Fitting a minibinder to a bacterial short-chain dehydrogenase

This site on a bacterial short-chain dehydrogenase poses two chemical problems at once. A largely nonpolar helix face needs covering by side chains, while the strand edge beside it offers backbone groups that need hydrogen-bond partners.

The target sequence is: MKEFKGRVAVVTGAASGIGRGMAATFVAAGMKVVLSDIEAPALEETTGALRAAGADVHAVRTDVSKPDQVDDLAKQTLSKYGAVHVLCNNAGILVGGITGWKSSLADWQ

The starting binder, 87 residues long, is: SPGAAAAETERALERAAEGLPELLRDPAFRRAFEEVAHAILTTDDPAELRRAESTFSRQLLEVIRRSDADQIVVNVDIKTADELRRN

Folding the sequences together gives this model.
């Protein structure tokens, strides 16, 4: 993926830690970023700071243990940005595997 | 059509399965992933943790840049990363 500008990233667990760092790094590369987290106050603070710095970002409060909320995350992402190029599954529900809630990836395309 | 949607889903899952395992073939990214997982699990020093997270994010961007894939899925599994570090 040689060109990041205008491409779309989704980061779960984006309000803190590694997820916040990934979201900031993708924004700095010129990506559009959907930030997802269950912690609404931290999510709004992180997204607000990026937006104030001129980033094109969208926040979706998501409990990734709930399939309907993951579907809503996908639908909002496609509605807002029309694509997903990078999906970072960083929320703490994914333990020991790469496949847990990825079954909704088809809905992202 | 259900058949077309199912075929596209299977291709997307195949591309997604090439995500993090493919990226871990890059030694610098693998080391950065192992180091950040170790730091998350063991350190109380915020500066050490922040450095490890920053290194991970930079290396992730670089391996994504070098990938030929149109879509990439990154599964951040701290337990798996720590197991790789111990090996």
């Amino acid at each position: 993926m040689k060109e990041f500008k205008g491409r779309v990233a989704v980061v779960t667990g984006a309000a803190s830690g590694i997820g916040r760092g990934m979201a900031a790094t993708f924004v700095a590369a010129g990506m559009k970023v959907v930030l997802s987290d269950i912690e609404a106050p931290a999510l709004e603070e992180t997204t607000g700071a990026l937006r104030a710095a001129g980033a094109d970002v969208h926040a979706v409060r998501t409990d990734v243990s709930k399939p309907d909320q993951v579907d809503d995350l996908a639908k909002q992402t496609l509605s807002k940005y029309g694509a997903v190029h990078v999906l970072c599954n960083n929320a703490g529900i994914l333990v020991g595997g790469i496949t847990g809630w990825k079954s909704s990836l088809a809905d992202w395309q | 059509s259900p058949g077309a949607a199912a075929a596209e889903t299977e291709r997307a899952l195949e591309r997604a399965a090439e995500g993090l395992p493919e990226l871990l073939r890059d030694p610098a990214f693998r080391r950065a992933f192992e180091e950040v997982a170790h730091a998350i699990l063991t350190t109380d020093d915020p500066a050490e943790l922040r450095r490890a997270e920053s290194t991970f994010s930079r290396q992730l961007l670089e391996v994504i840049r070098r990938s030929d894939a149109d879509q990439i899925v990154v599964n951040v599994d701290i337990k798996t990363a720590d197991e790789l570090r111990r090996n």

All structures and binding effects here are computed predictions, not measurements.

At the start, the binder's third and fourth helices cover target I18, M22, T25, F26 and F4, and its lone strand pairs with target H85, L87 and N89. Each mutant is built on the baseline, the best design so far, and compared with it. Swaps always name binder residues and carry forward only when the mutant becomes the baseline.

Binding after P2D+A69R+D77N is predicted to be weaker. Binder position 2 stays off the target, and loop position 69 still only grazes target M1. Loop residue N77 gains packing against target G92, I93 and L94, but the binder shifts. These contacts do not explain the loss.

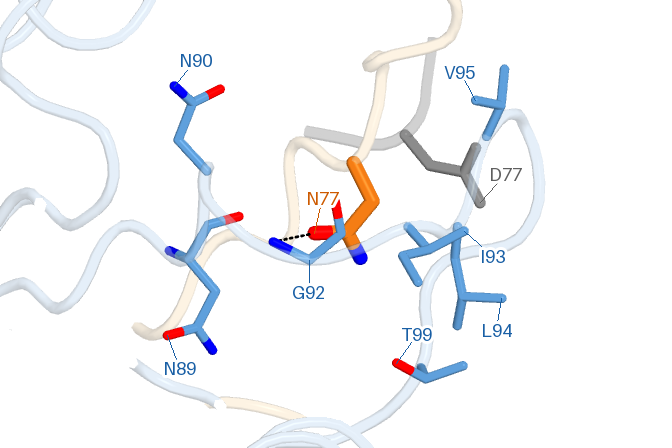
D77N is shown near target G92, I93 and L94, with the old side chain gray, the new one orange and target residues blue. These views use one predicted model apiece and draw its polar contacts as dashes; the text goes by what most predictions agree on, which may be fewer bonds.

V36Y+S67M+D70Q leaves a weaker binder in the model. The tyrosine meets target I18 as valine did, and both loop swaps keep their contacts. However, the binder moves and its I40 and V76 lose packing, perhaps to accommodate the added bulk.

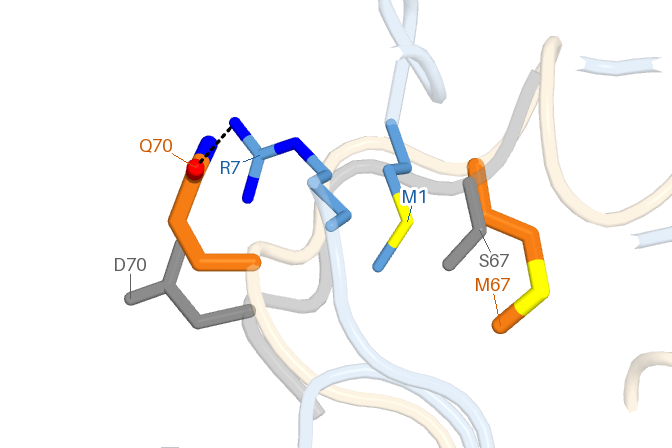
D70Q and S67M are shown with target M1 and R7.

The S57Q+D68Y+D70F variant is expected to bind far less tightly than the baseline, and cannot be placed reliably. Binder S57, in the fourth helix, had hydrogen-bonded to the backbone of target M22. Glutamine may be too long there, though the two aromatics replacing loop aspartates could also be responsible.

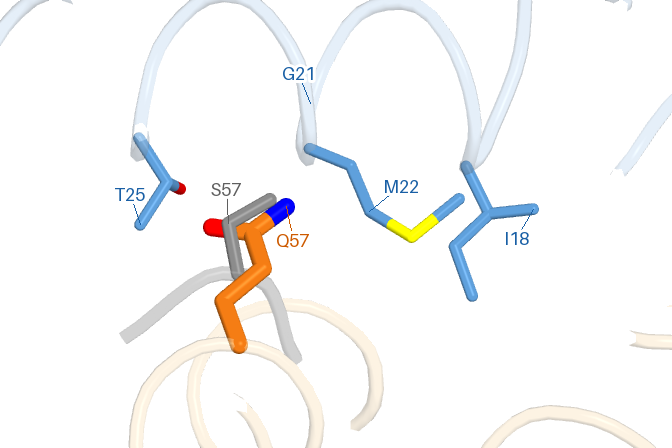
S57Q is shown with target G21, M22 and T25.

Predicted binding after Q71S+I72L+D77N is weaker. Strand pairing at binder position 72 survives, and N77 makes only glancing contact. Serine at loop position 71 still bonds to the backbone of target V84 but loses target Q109, suggesting that glutamine's reach is useful.

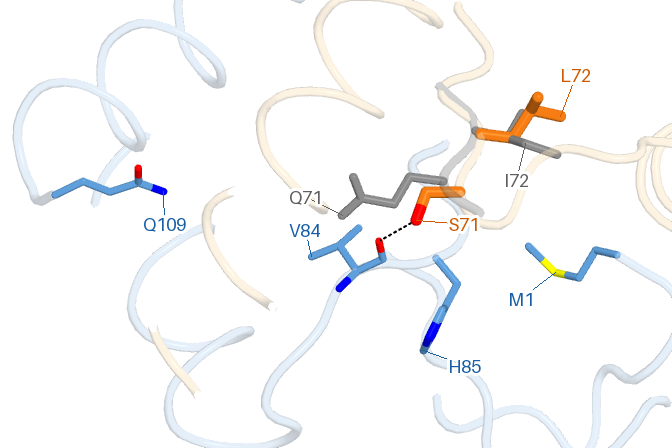
I72L and Q71S are shown with target V84, H85 and Q109.

A12L+A16V+L60E gives a much weaker predicted binder, with no dependable placement. The two first-helix positions had little or no contact, whereas binder L60 lay against target M22. The cost of burying a carboxylate there is a plausible cause.

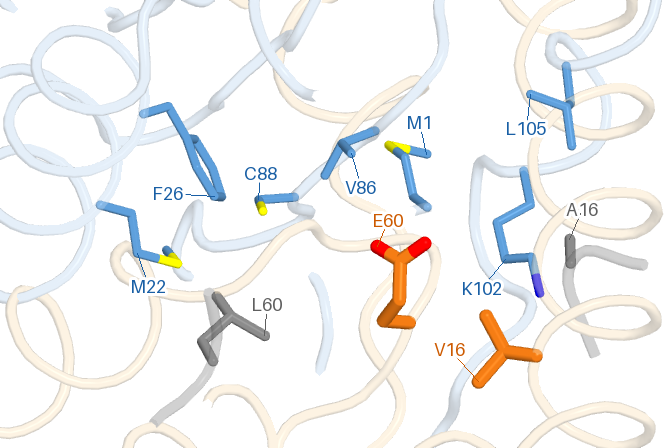
L60E and A16V are laid onto the earlier design's pose, with target M22, F26 and K102.

The complex with S67I+V74H+V76Y is modelled as far less tight than the baseline, and its geometry is uncertain. All three original residues made backbone hydrogen bonds, S67 to target M1 and the valines to the target strand. Larger side chains may obstruct that close approach.

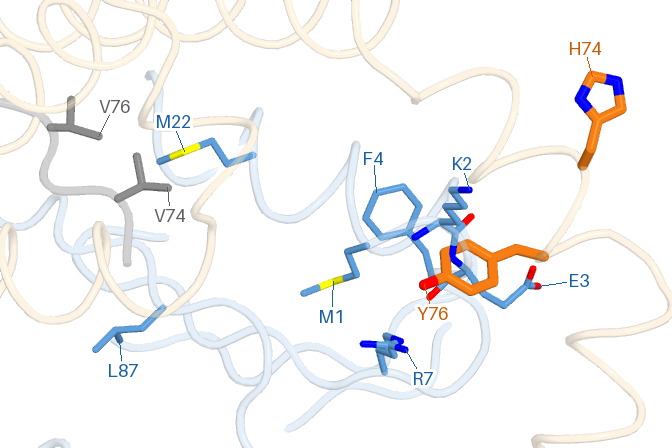
V76Y and V74H are laid onto the earlier design's pose, with target M1, M22 and L87.

Binding after V36L+I40M+I72A is computed to be weaker. In the third helix, L36 keeps target I18 while M40 loses it. Alanine preserves the strand pairing, but the binder shifts and its fourth helix gives up some packing on target M22, F26 and A29, which may account for the decline.

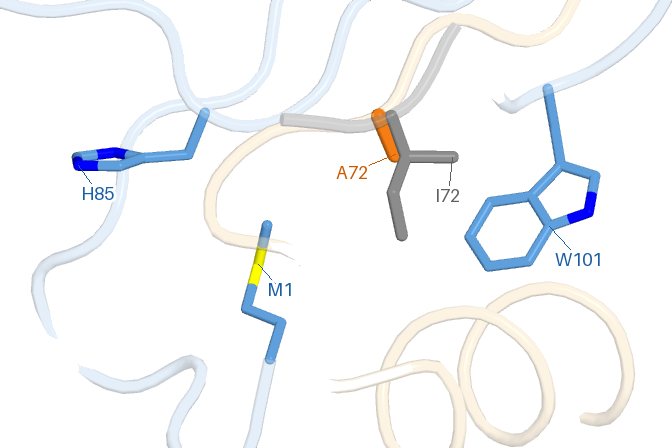
I72A is shown with target M1, H85 and W101.

L24K+A69R+D77N makes a far stronger predicted binder and becomes the baseline. Binder K24, in the second helix, has no lasting target contact, and R69 only brushes target M1. The now neutral side chain at 77 lies lightly along target residues 89 to 93. Binder S57 gains packing on target M22, and binder V76 moves from target N90 to I18. The first mutant also carried A69R+D77N, so the difference lies in having L24K instead of P2D. Neither position sits at the interface, which suggests an indirect effect through the binder's fold.

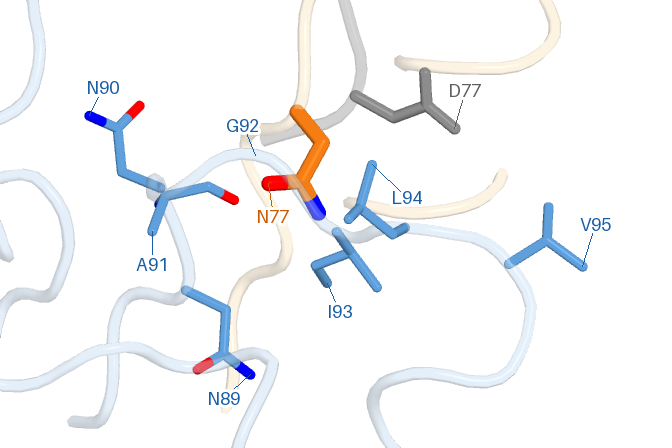
D77N is shown beside target N89, N90, A91, G92 and I93.

The R66Q+K79P+E83F variant is predicted to bind more tightly than this baseline and replaces it. Binder position 66 remains out of contact. Loop residue P79 now grazes target I93, and F83, in the fifth helix, rests against it. Covering that nonpolar side chain is a likely benefit, and proline may stiffen the loop, but no swap is tested alone.

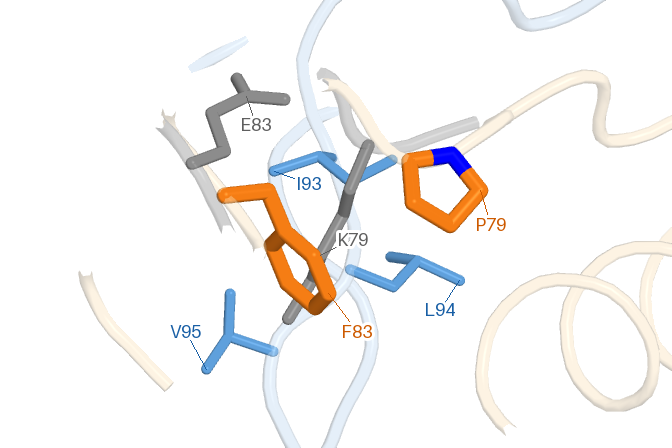
E83F and K79P are shown with target I93, L94 and V95.

Modelled binding after L61K+R65Q+V76N is weaker. Binder L61 lay among target F4, T25, F26 and A29, and lysine loses F26. Q65 keeps target F4, while N76 trades target M22, the valine's partner in this baseline, for target N90. Polar groups seem poor substitutes on this greasy surface.

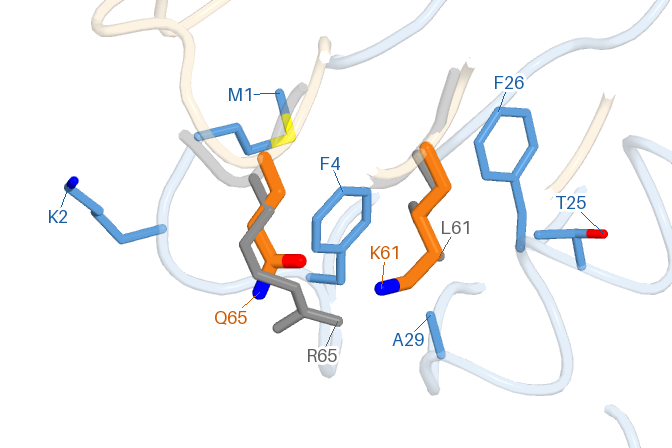
L61K and R65Q are shown with target F4, T25, F26 and A29.

F56Y+L60V+D70Q is expected to leave a weaker binder. Each position keeps its partners, including target I18 and M22 for Y56 and target M22 for V60, but binder I40 and V76 lose their hold on that patch. An added hydroxyl or a shorter side chain may spoil the fit.

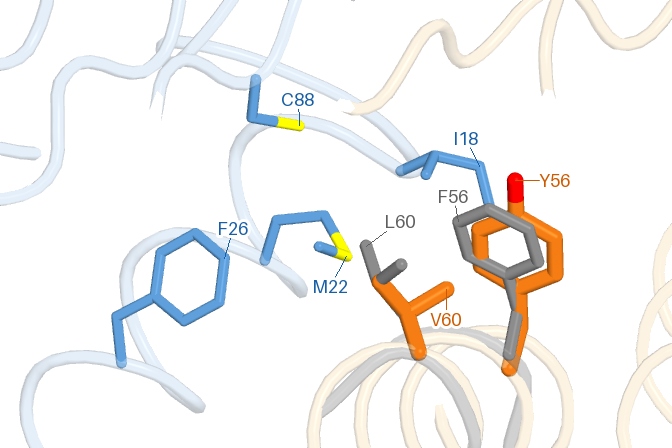
F56Y and L60V are shown with target I18, M22 and F26.

The complex with E53H+I64L+I72V is predicted to be about as tight as the baseline, which stays. Histidine covers target G17 and I18 as glutamate did. Binder L64 keeps target F4, F26 and V86, while packing on target M1 passes to binder V72. These aliphatic swaps may compensate for each other.

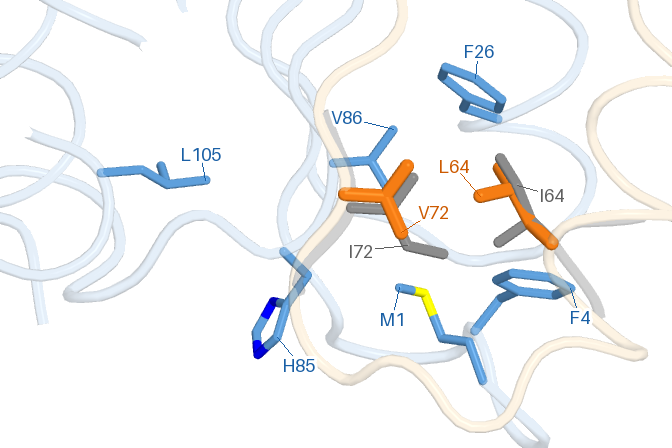
I64L and I72V are shown with target M1, F4, F26 and V86.

Binding after L61M+D68Y+Q71A is computed to be far weaker. Methionine retains all of leucine's partners, and Y68 has no lasting contact. Alanine at 71 loses both the packing on target L105 and the hydrogen bond to target Q109. This echoes the mutant containing Q71S, although neither isolates the glutamine.

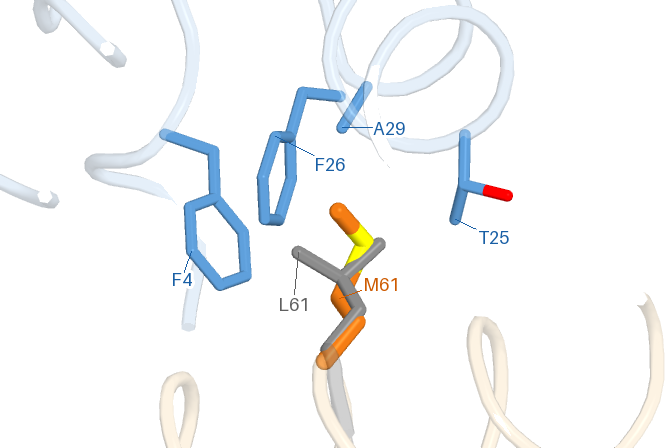
L61M is shown with target F4, T25, F26 and A29.

L61F+R65H+V73T yields a weaker binder in the prediction. Both helix positions keep their partners, but nearby binder F56 loses target M22, possibly because the new ring at 61 needs room. On the strand, threonine puts a hydroxyl in place of a methyl and loses target L105.

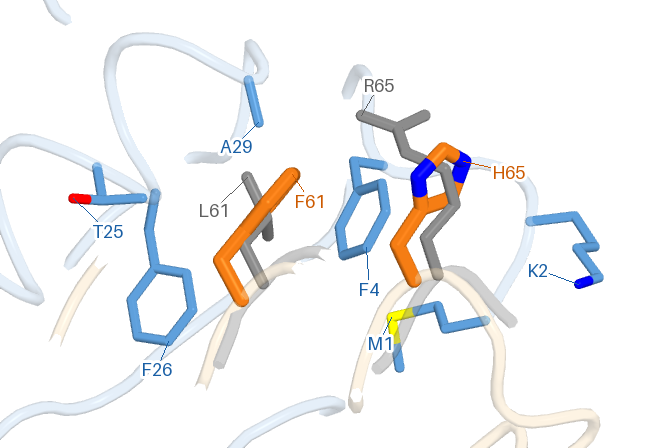
L61F and R65H are shown with target F4, T25 and F26.

The R15E+I72L+V73L variant is modelled to bind about as tightly as the baseline and is not kept. First-helix position 15 loses its packing on target L94, while L72 gains target V86 and L73 retains target L87 and L105. The strand apparently accepts leucine, so I72L is an unlikely sole cause of its earlier mutant's decline.

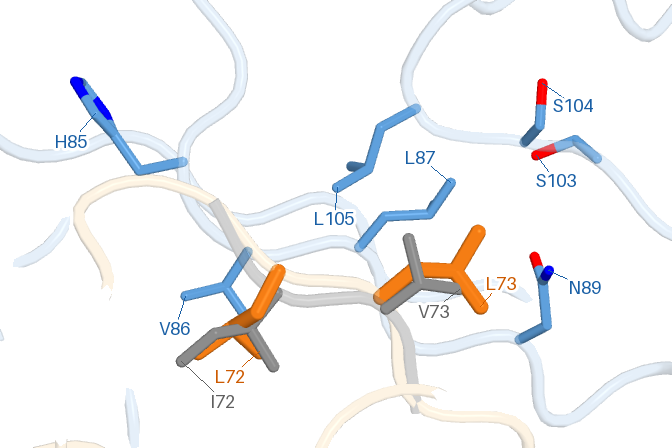
I72L and V73L are shown with target V86, L87 and L105.

Predicted binding after E53L+S67Y+N77V is much weaker. L53 keeps target I18 but loses target G17, and Y67 retains its backbone bond to target M1. Valine's side chain cannot replace the hydrogen bond that binder N77 makes to the backbone of target G92 in this baseline. Binder Q71 also loses its bond to target Q109, so several losses may add up.

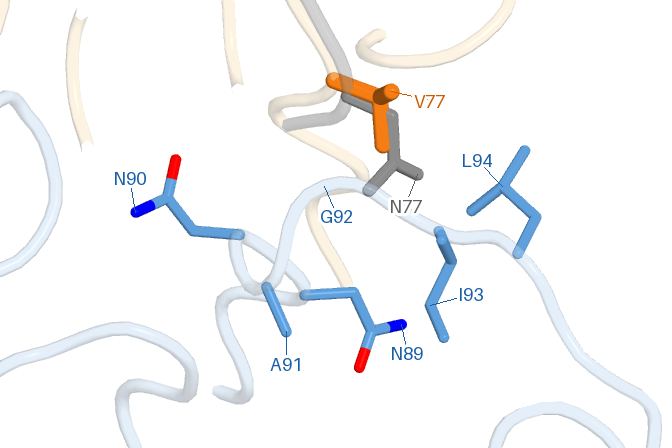
N77V is shown with target A91, G92 and I93.

I40L+T43S+E53Q leaves an about equally good predicted binder, and the baseline stands. Q53 still covers target G17 and I18, and loop position 43 stays out of contact. L40 only skims target I18, suggesting that close packing from this position is dispensable.

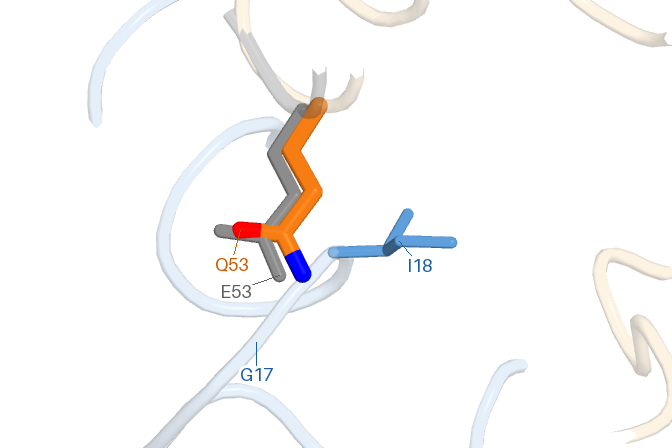
E53Q is shown with target G17 and I18.

The best design overall carries L24K+R66Q+A69R+D77N+K79P+E83F. Its interface is modelled with confidence, and it is predicted to bind far more strongly than the start.

Its sequence is: SPGAAAAETERALERAAEGLPELKRDPAFRRAFEEVAHAILTTDDPAELRRAESTFSRQLLEVIRQSDRDQIVVNVNIPTADFLRRN

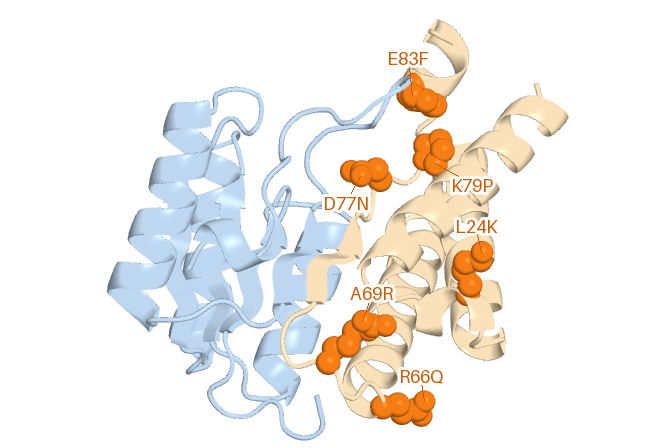
The final complex is shown with the target pale blue, the binder pale orange and the side chains that differ from the start as orange spheres.

For this target, the predictions favor a closely fitted nonpolar helix face: binder F56, L60, L61 and an aliphatic residue at 64 over target I18, M22, F26 and F4, with a small serine at binder position 57. Alongside, they favor backbone pairing with target H85, L87 and N89, with aliphatic side chains at binder positions 72, 73, 74 and 76. At the edges, the preferred design has Q71 reaching target Q109, N77 bonding to the backbone of target G92, and F83 covering target I93. Binder position 53 accepts glutamate, glutamine or histidine.

The predictions argue against charged or polar groups at binder positions 60, 61 and 76, shortening Q71, and adding bulk at 57, 67 or 74. Even nonpolar replacements for L61 appear only in mutants that fare worse. Because the swaps come in groups, each of these preferences remains an inference.